Predicted effects of sequence swaps in a nanobody against ferrous iron transport protein A

Target, ferrous iron transport protein A from Bacillota (possibly one domain of it): MGRLRKRKGNAVAAEHKSLADSHVGDRGQISGFSTYEPKKIRKLMSLGIYPGLLIRLLQVFPAYVFQVGFTQFAVDREIAQEIQVTLTADRP
Binder, the starting nanobody: QVQLQESGGGLVQAGGSLRLSCAASGRTSSTGVMGWFRQAPGKEREFVAAVVWSSGLTYYADSVKGRFTISRDNAKNTVFLQMNSLKPEDTAVYYCAGQDVDIIRLNAGLYEYWGKGTQVTVSS

Computed backbone of the complex, before any changes:
Amino acid sequence: MGRLRKRKGNAVAAEHKSLADSHVGDRGQISGFSTYEPKKIRKLMSLGIYPGLLIRLLQVFPAYVFQVGFTQFAVDREIAQEIQVTLTADRP
Amino acid sequence: QVQLQESGGGLVQAGGSLRLSCAASGRTSSTGVMGWFRQAPGKEREFVAAVVWSSGLTYYADSVKGRFTISRDNAKNTVFLQMNSLKPEDTAVYYCAGQDVDIIRLNAGLYEYWGKGTQVTVSS
Repeated sequence: MGRLRKRKGNAVAAEHKSLADSHVGDRGQISGFSTYEPKKIRKLMSLGIYPGLLIRLLQVFPAYVFQVGFTQFAVDREIAQEIQVTLTADRP
Repeated sequence: QVQLQESGGGLVQAGGSLRLSCAASGRTSSTGVMGWFRQAPGKEREFVAAVVWSSGLTYYADSVKGRFTISRDNAKNTVFLQMNSLKPEDTAVYYCAGQDVDIIRLNAGLYEYWGKGTQVTVSS
């Protein structure tokens, strides 16, 4: 029987939330931004923060620290709330 | 262009304090980040602390958290690093660095402006 793996098809891959609502150690992919303001989106993307990229949350207090590729960022909660992520449930 | 000049380095006994200053002449934007990096002999330049000019958001490396305080004076285009409870392992050349982007990045290679550095030596 193994693990019933329809989770790839629906339930498990879809924990969508902002980075600000994530927990230290969480990993996932950037799914988008909660703002449609072109200037804010251009700023984030110019820093290498793109939908589809892997992201890992390293710290939530006093600043949100996260890693995308080899770059580590420290931001306030406002910026962290604007980054939407799809978190992975599987951490081997 | 933006030019950075550090001051305040020197020799101090363990447990002592020093205050570093970094004057940022030629700065024309109200945005951006200023930070401090340090490099001990034979080691890579490592992040120490940074502050966002506009918001005052700060971030500290774990090795200095609780002992060092970064602050800025926007009117004087100056950033300070108050270093308390100094340890011999804090001995390094300290560099002021800046970037025009207003989000703190921890990687030294992403900083566009650098001072010449100031030596801090902590004797045991």

The site on the target combined a helical face, including Lys43, Leu44, Leu47, Glu78 and Ile79, with strand residues Val65, Thr71, Gln72, Phe73, Ala74 and Val75, and nearby loop residues such as Ala63, Phe70 and Asp76. It was largely greasy, with charge at its edges. The nanobody met it with its second and third CDR loops; residues are numbered sequentially along each chain.

In the second loop, the binder's Leu57 packed against the target's Val75 and Asp76, and its Tyr59 against Val65 and Ala74. In the third, Val101 lay on the target's Leu47, Asp102 formed a salt bridge with Lys43, and Ile103 sat among Leu47, Phe73 and Ile79. Ile104 and Leu106 paired backbone to backbone with the target's Ala74 and Gln72, Arg105 lay over Leu47, Thr71 and Phe73, and the Asn107 side chain hydrogen-bonded to the backbone of Phe70 and Gln72. All structures and binding effects described here were computed, not measured, and only experiments could confirm them. Each variant was compared with the incumbent, the best design so far, which at first was the starting nanobody.

The first variant carried p.Leu106Trp. The binder's Leu106 hydrogen-bonded through its backbone to the target's Gln72 and also packed against that residue. The predicted consequence of p.Leu106Trp for complex formation with the target was a large loss, so the incumbent stayed. The model could not place this variant reliably, which leaves its contacts unknown. Tryptophan is much bulkier than leucine, and probably did not suit the space beside Gln72.

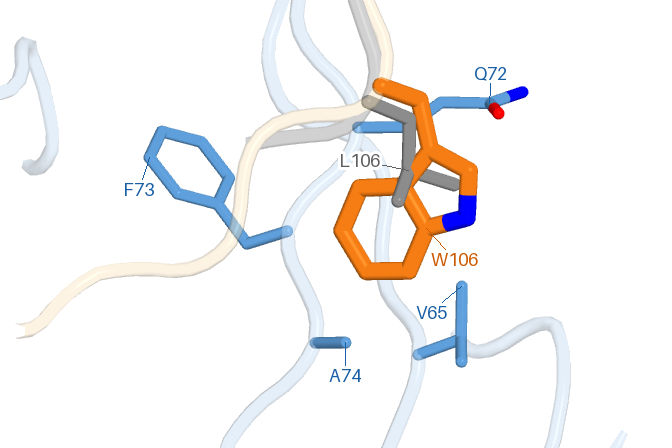
Close-up of p.Leu106Trp laid onto the earlier design's pose, with the old side chain gray, the new one orange and the target's residues, Val65, Gln72, Phe73 and Ala74, blue. Dashes in these pictures mark polar contacts in a single prediction; the text counts only contacts that most of the models share.

The next variant tested p.Leu106Tyr at the same position, replacing the same leucine and its contacts with the target's Gln72. In the binder, p.Leu106Tyr was expected to lower affinity for the target by a wide margin, and it was not kept. Again no trustworthy placement emerged. Tyrosine is also larger than leucine and adds a polar hydroxyl, and either feature may have been unwelcome.

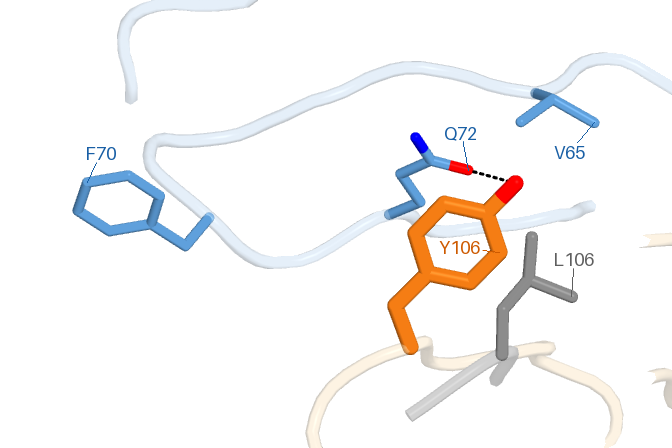
Close-up of p.Leu106Tyr beside the target's Val65, Phe70 and Gln72.

Three swaps were then made together: p.Tyr59Ala, p.Asp102Tyr and p.Leu110Ile. The binder's Tyr59 packed on the target's Val65 and Ala74, Asp102 held its salt bridge with Lys43, and Leu110 only grazed Thr71. With all three swapped in, the binder ended up, by prediction, far weaker than the incumbent, which was retained. The new contacts could not be read with any confidence. The group removed a large aromatic side chain and a negative charge that faced a lysine, so either change could have contributed, but the losses cannot be assigned to one swap.

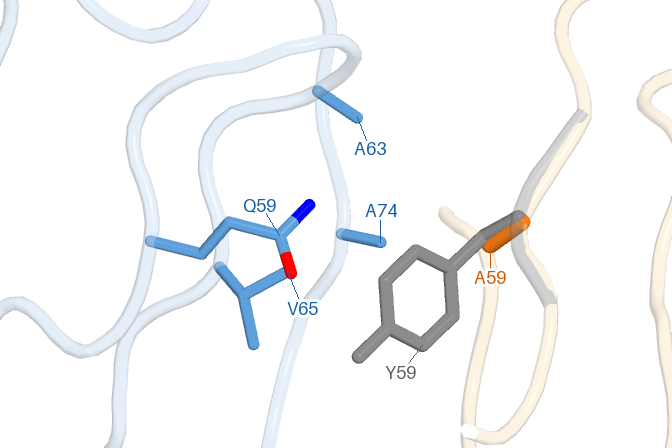
Close-up of p.Tyr59Ala laid onto the earlier design's pose, with the target's Gln59, Ala63, Val65 and Ala74.

The following variant carried p.Ile104Pro. The binder's Ile104 paired backbone to backbone with the target's Ala74 and packed on the same residue. For p.Ile104Pro, the computed consequence for complex formation was a large loss, and the incumbent was unchanged. The model gave no dependable pose. Proline's ring restricts the backbone and removes one of its hydrogen-bonding groups, which probably disfavored the pairing with Ala74.

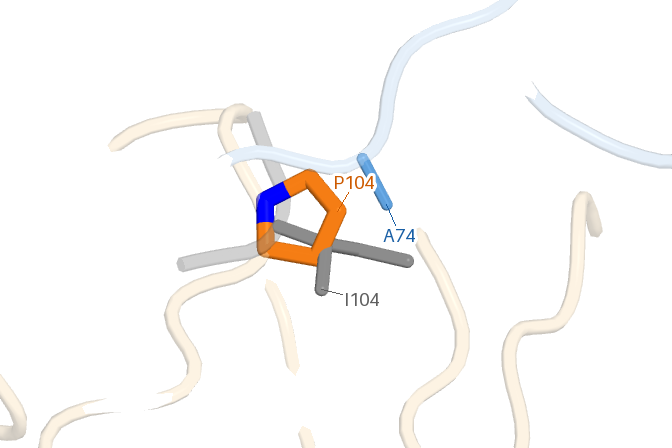
Close-up of p.Ile104Pro laid onto the earlier design's pose, with the target's Ala74.

Position 106 was then given p.Leu106Gln, again replacing the leucine that paired with and packed on the target's Gln72. In the binder, p.Leu106Gln was expected to lower affinity for the target greatly, and the incumbent stood. The placement was too uncertain to assign contacts. Glutamine is closer to leucine in size than the aromatics are, but it is polar, which suggests that greasy character mattered here as well as bulk.

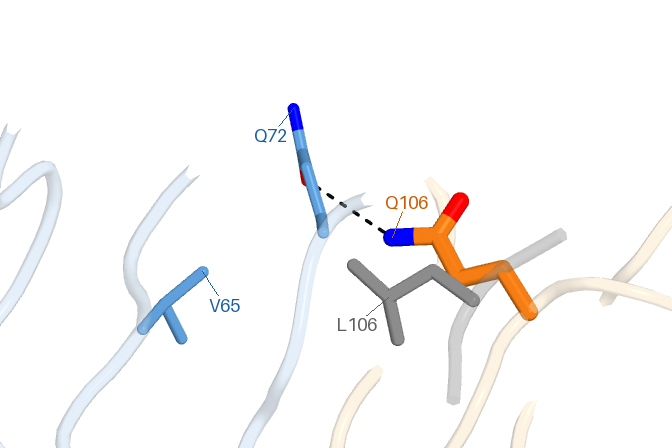
Close-up of p.Leu106Gln beside the target's Val65 and Gln72.

Another combined variant carried p.Asp102Trp, p.Ile104Leu and p.Asn107Phe. These replaced the binder's salt bridge to the target's Lys43, the residue paired with Ala74, and the side chain hydrogen-bonded to the backbone of Phe70 and Gln72. Once the three were swapped in, the binder was modelled as much weaker than the incumbent, and none was carried forward. Its new contacts could not be resolved. Trading a charged and a polar side chain for two large aromatics probably cost useful polar contacts, though the share of each swap is unknown.

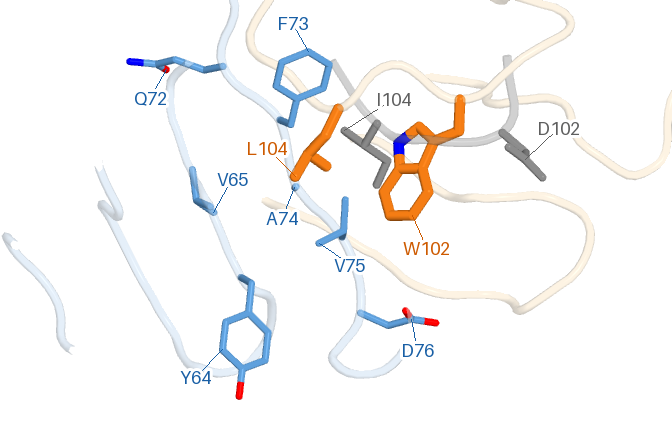
Close-up of p.Asp102Trp and p.Ile104Leu laid onto the earlier design's pose, with the target's Tyr64, Val65, Gln72, Phe73, Ala74, Val75 and Asp76.

The next group was p.Tyr59Arg, p.Ile103Leu and p.Leu106Ile. In the incumbent, Tyr59 packed on the target's Val65 and Ala74, Ile103 on Leu47, Phe73 and Ile79, and Leu106 on Gln72, to which it was also backbone-paired. The predicted consequence for complex formation was a large loss, and the incumbent remained in place. No reliable contacts were available for the variant. Placing a charged arginine where tyrosine met greasy target residues is one plausible cause, but the three effects were not separated.

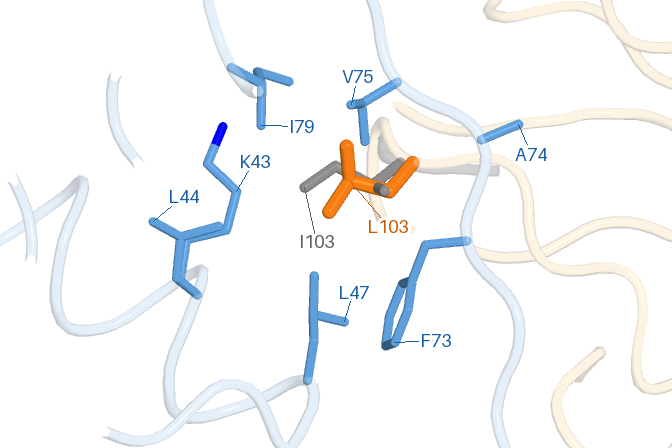
Close-up of p.Ile103Leu laid onto the earlier design's pose, with the target's Lys43, Leu44, Leu47, Phe73, Ala74, Val75 and Ile79.

A further variant combined p.Arg105His, p.Leu106Arg and p.Leu110Phe. The binder's Arg105 lay across the target's Leu47, Thr71 and Phe73, Leu106 kept its contacts with Gln72, and Leu110 made only slight contact with Thr71. Together in the binder, these swaps were expected to lower affinity for the target substantially, and they were dropped. The model did not settle on a credible arrangement. The charge introduced at position 106 may have been poorly suited to a place held by a greasy side chain, but the result belongs to the group.

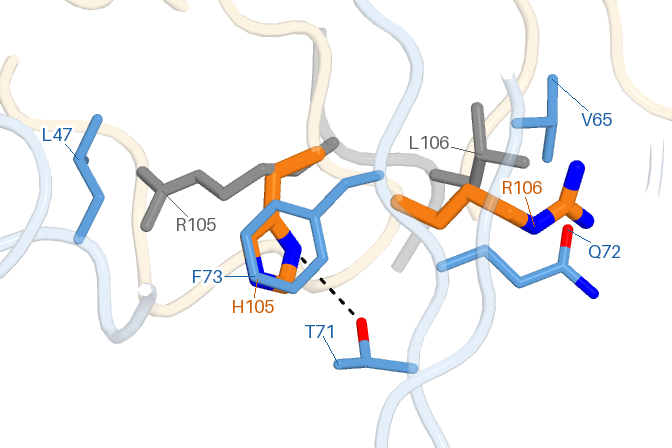
Close-up of p.Arg105His and p.Leu106Arg beside the target's Leu47, Val65, Thr71, Gln72 and Phe73.

Next came p.Leu110Gly alone. The binder's Leu110 sat at the margin, with little more than a brush against the target's Thr71. With p.Leu110Gly swapped in, the binder ended up predicted to be stronger than the incumbent, and it became the new incumbent. Gly110 had no lasting contact with the target. Elsewhere, Ile103 gained packing on the target's Leu44, while Asn107 lost its hydrogen bond to the backbone of Phe70. These contacts do not clearly explain the gain; glycine's small size and flexibility may have let the loop settle more favorably.

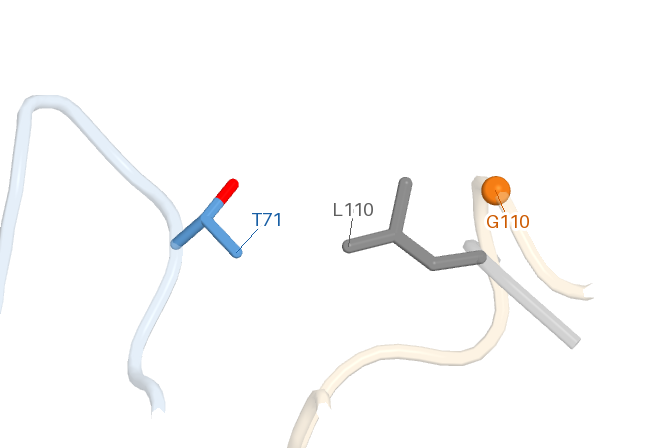
Close-up of p.Leu110Gly beside the target's Thr71.

On that background, p.Val52Ile, p.Ser54Arg and p.Glu112Asp were introduced together. None of the three original residues held a steady contact with the target. The computed consequence for complex formation was a gain, and all three were carried forward. Arg54 formed a salt bridge with the target's Glu78 and Asp112 formed one with Lys43, while Ile52 just reached Asp76. Leu57 also gained packing on Ala63, Asp102 gained packing on Ile79, and the backbone of Gly110 hydrogen-bonded to Lys43; Val101 lost its packing on Leu47. The two new pairs of opposite charges probably helped, though the swaps were not tested singly.

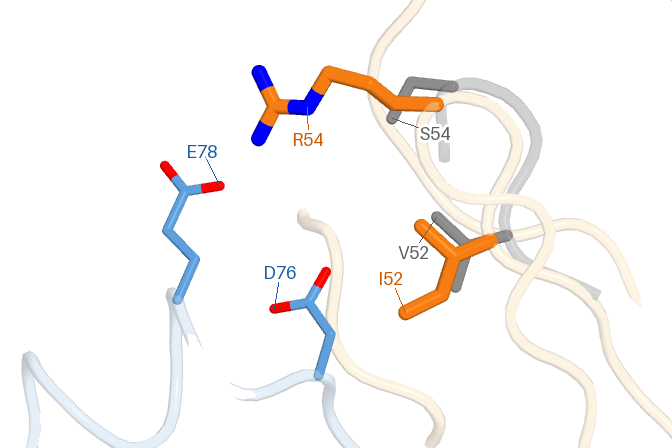
Close-up of p.Ser54Arg and p.Val52Ile beside the target's Asp76 and Glu78.

Another trio followed: p.Thr31Ile, p.Trp53Leu and p.Gln99Leu. The binder's Thr31 and Trp53 had no steady contact with the target, whereas Gln99 packed on Lys43. In the binder, the trio was expected to raise affinity for the target, and it joined the incumbent. Leu99 now packed on the target's Leu47, while Ile31 and Leu53 still made no steady contact. Ile52 gained packing on Val75, but Ile103 lost its contact with Leu47 and Gly110 its hydrogen bond to Lys43. The new contact between two greasy leucines is a likely contributor, but credit cannot be divided within the trio.

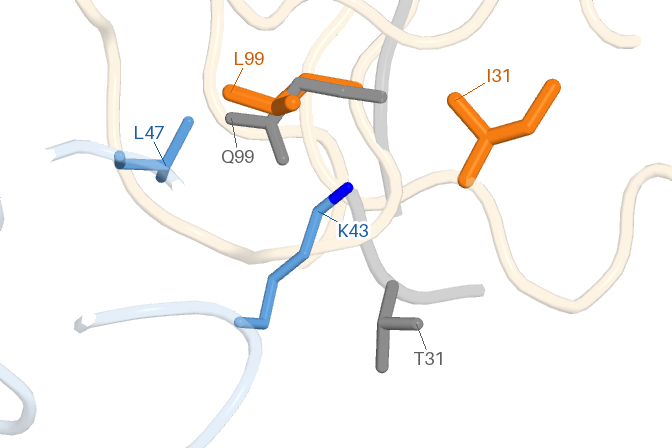
Close-up of p.Gln99Leu and p.Thr31Ile beside the target's Lys43 and Leu47.

The next variant joined p.Ser55Thr, p.Asp102Leu and p.Leu106Tyr. By now the binder's Ser55 hydrogen-bonded to the target's Asp76 and Asp102 packed on Ile79, while Leu106 kept its pairing and packing with Gln72. Swapping in all three left what was modelled as a much weaker binder, so the incumbent held. Thr55 merely skimmed Asp76, and Leu57 lost its packing on Val75. Leu102 still packed on Ile79, and Tyr106 still paired with and packed on Gln72. The surviving contacts do not account for so large a loss, although tyrosine's bulk at position 106 may have carried a cost they do not show.

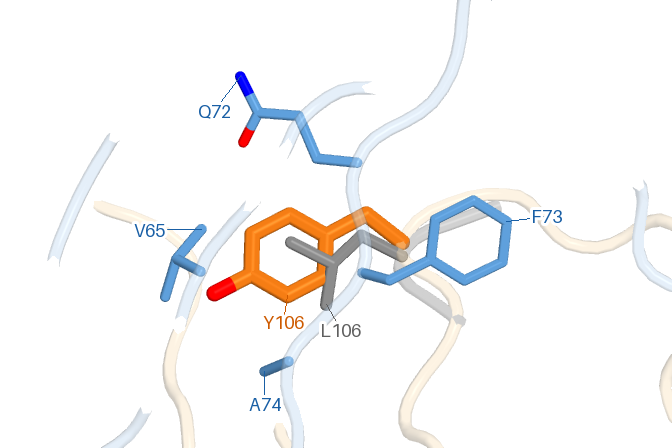
Close-up of p.Leu106Tyr beside the target's Val65, Gln72, Phe73 and Ala74.

Position 52 was then examined alone with p.Ile52Ala, replacing the isoleucine that packed on the target's Val75. The predicted consequence for complex formation was essentially no difference, and the swap was not adopted. Ala52 had no steady contact with the target, but the binder's Asp102 gained a salt bridge with Lys40. That new pairing of charges may have offset the lost greasy contact.

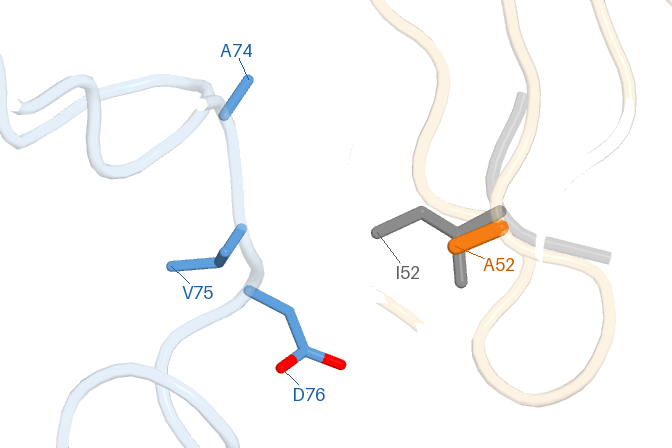
Close-up of p.Ile52Ala beside the target's Ala74, Val75 and Asp76.

In the following variant, p.Asn107Ser replaced an asparagine that now packed on the target's Thr71. In the binder, p.Asn107Ser was expected to leave affinity for the target about where it was, and the incumbent was kept. Ser107 had only a faint contact with Thr71. Serine is smaller but still polar, and the modest contact it gave up was probably worth little.

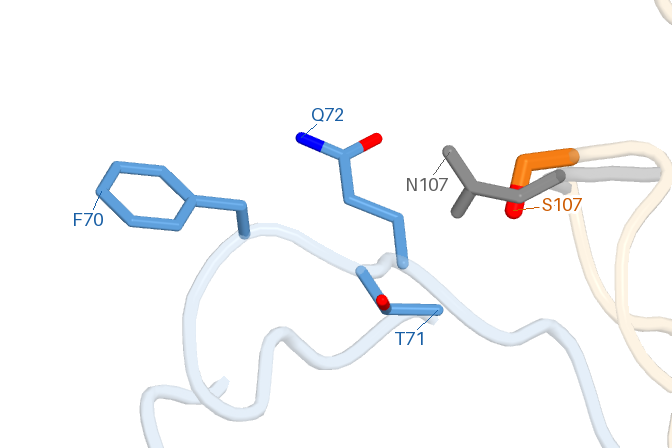
Close-up of p.Asn107Ser beside the target's Phe70, Thr71 and Gln72.

Next, p.Ile103Leu was tested by itself. The binder's Ile103 packed on the target's Leu44, Phe73, Val75 and Ile79. With p.Ile103Leu swapped in, the binder was predicted to bind much like the incumbent, which was not replaced. Leu103 kept Phe73 and Val75 but lost Leu44 and Ile79. Both side chains are greasy and of equal size, which may explain why the exchange was tolerated despite the narrower set of contacts.

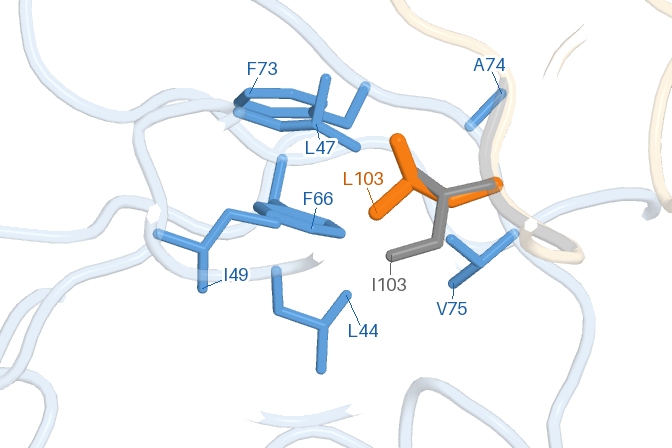
Close-up of p.Ile103Leu beside the target's Leu44, Leu47, Ile49, Phe66, Phe73, Ala74 and Val75.

Then p.Arg54Thr, p.Leu106Tyr and p.Gly110Arg were combined. The binder's Arg54 held the salt bridge to the target's Glu78, Leu106 was paired with and packed on Gln72, and Gly110 lightly touched Lys43 and Leu47. The computed consequence for complex formation was a plain loss, and the incumbent stayed as it was. Thr54 had no steady contact, Tyr106 preserved the contacts with Gln72, and the Arg110 side chain hydrogen-bonded to the backbone of Ser46. Leu57 gained Pro62 but lost Val75, Ile103 gained Leu47, and Asn107 gained a hydrogen bond to Thr71; Ser55 lost its bond to Asp76, and Asp102 its packing on Ile79. Loss of the charge pair with Glu78 probably contributed, but the variant does not isolate it.

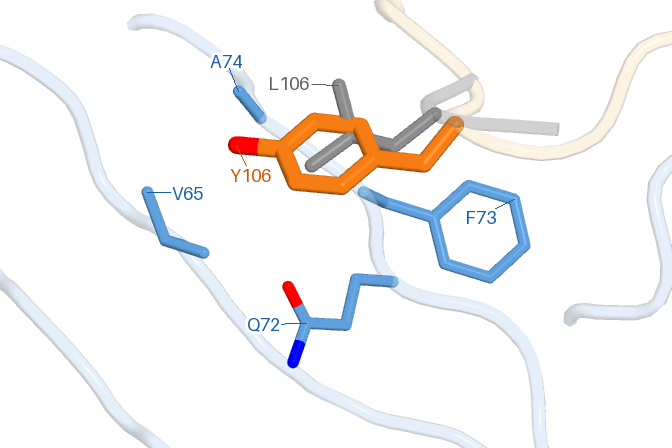
Close-up of p.Leu106Tyr beside the target's Val65, Gln72, Phe73 and Ala74.

A single swap, p.Ser55Gly, then removed the serine side chain that hydrogen-bonded to the target's Asp76. In the binder, p.Ser55Gly was expected to leave affinity for the target nearly intact, and it was not carried forward. Gly55 made no steady contact. The hydrogen bond to Asp76 therefore seems to have added little to the prediction.

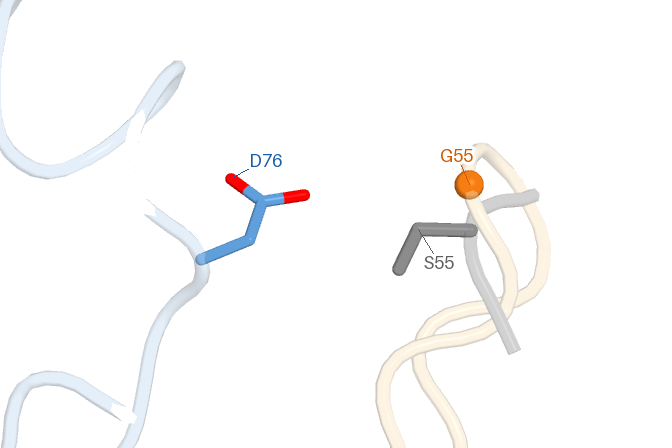
Close-up of p.Ser55Gly beside the target's Asp76.

Position 106 was revisited with p.Leu106Ser, replacing the leucine still paired with and packed on the target's Gln72. With p.Leu106Ser swapped in, the binder ended up, by prediction, far weaker than the incumbent, which was retained. The variant's contacts could not be determined. Serine is both smaller and more polar than leucine, so it probably could not replace the greasy packing.

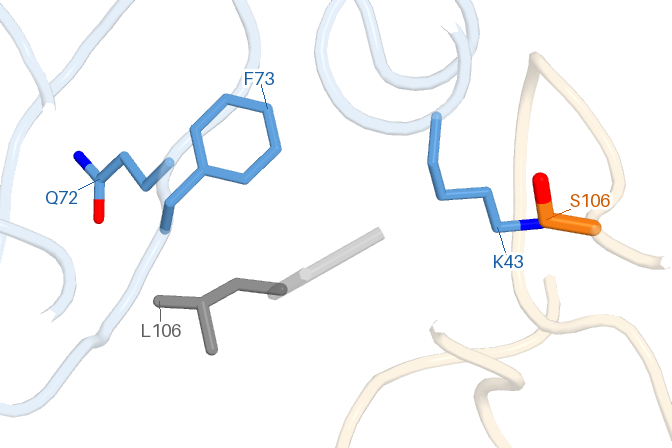
Close-up of p.Leu106Ser laid onto the earlier design's pose, with the target's Lys43, Gln72 and Phe73.

With p.Ser55Thr, the serine hydrogen-bonded to the target's Asp76 was replaced on its own. The predicted consequence for complex formation was no real difference, and the incumbent was unchanged. Thr55 kept the hydrogen bond and also packed on Asp76, while the binder's Asp102 lost its packing on Ile79. Threonine retains serine's hydroxyl, which fits the preserved bond.

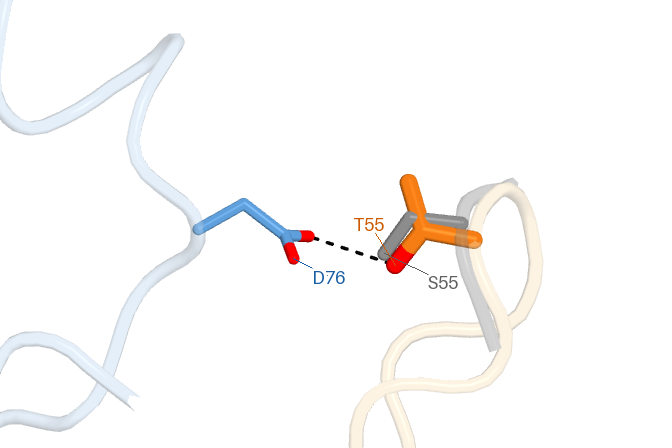
Close-up of p.Ser55Thr beside the target's Asp76.

The best design overall was therefore the incumbent carrying p.Leu110Gly, p.Val52Ile, p.Ser54Arg, p.Glu112Asp, p.Thr31Ile, p.Trp53Leu and p.Gln99Leu. It was predicted to bind far better than the starting nanobody, and its interface was modelled with confidence.

Best design, full sequence: QVQLQESGGGLVQAGGSLRLSCAASGRTSSIGVMGWFRQAPGKEREFVAAVILRSGLTYYADSVKGRFTISRDNAKNTVFLQMNSLKPEDTAVYYCAGLDVDIIRLNAGGYDYWGKGTQVTVSS

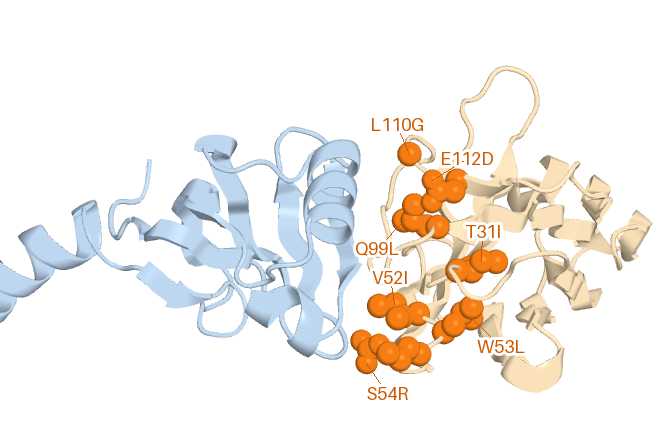
The whole final complex, with the target pale blue, the binder pale orange, and the side chains that differ from the start shown as orange spheres.

For this target, the predictions favor a third CDR loop that lies along the strand, with greasy side chains facing the helix and strand. Position 106 was the most demanding: leucine was favored, and tryptophan, tyrosine, glutamine and serine each brought a large predicted loss when tested alone in at least one background. Isoleucine and arginine there appeared only in losing groups. At 104, the predictions favor isoleucine and a backbone free to pair with the target's Ala74, and they warn against proline. Position 103 needs a greasy side chain, with isoleucine and leucine about equal in the improved background.

At 110, glycine was favored over leucine; isoleucine, phenylalanine and arginine appeared only in losing groups. Tyr59, beside the target's Val65 and Ala74, is best kept, though alanine and arginine were tried there only alongside other swaps. The same doubt applies to Arg105, where histidine was never tested alone, and to Asp102, whose aromatic and leucine replacements all came in groups.

Charge appears useful at the edges: a positive side chain at 54 facing the target's Glu78, and a negative one at 112 facing Lys43. Leucine at 99, against the target's Leu47, also looks favorable. All three arrived in groups, so their separate worth remains uncertain. Other positions were more forgiving: isoleucine or alanine at 52, serine, glycine or threonine at 55, and asparagine or serine at 107 were predicted to perform about equally. What the predictions most clearly advise against is putting bulky aromatic or polar side chains at 106, or disrupting the backbone at 104.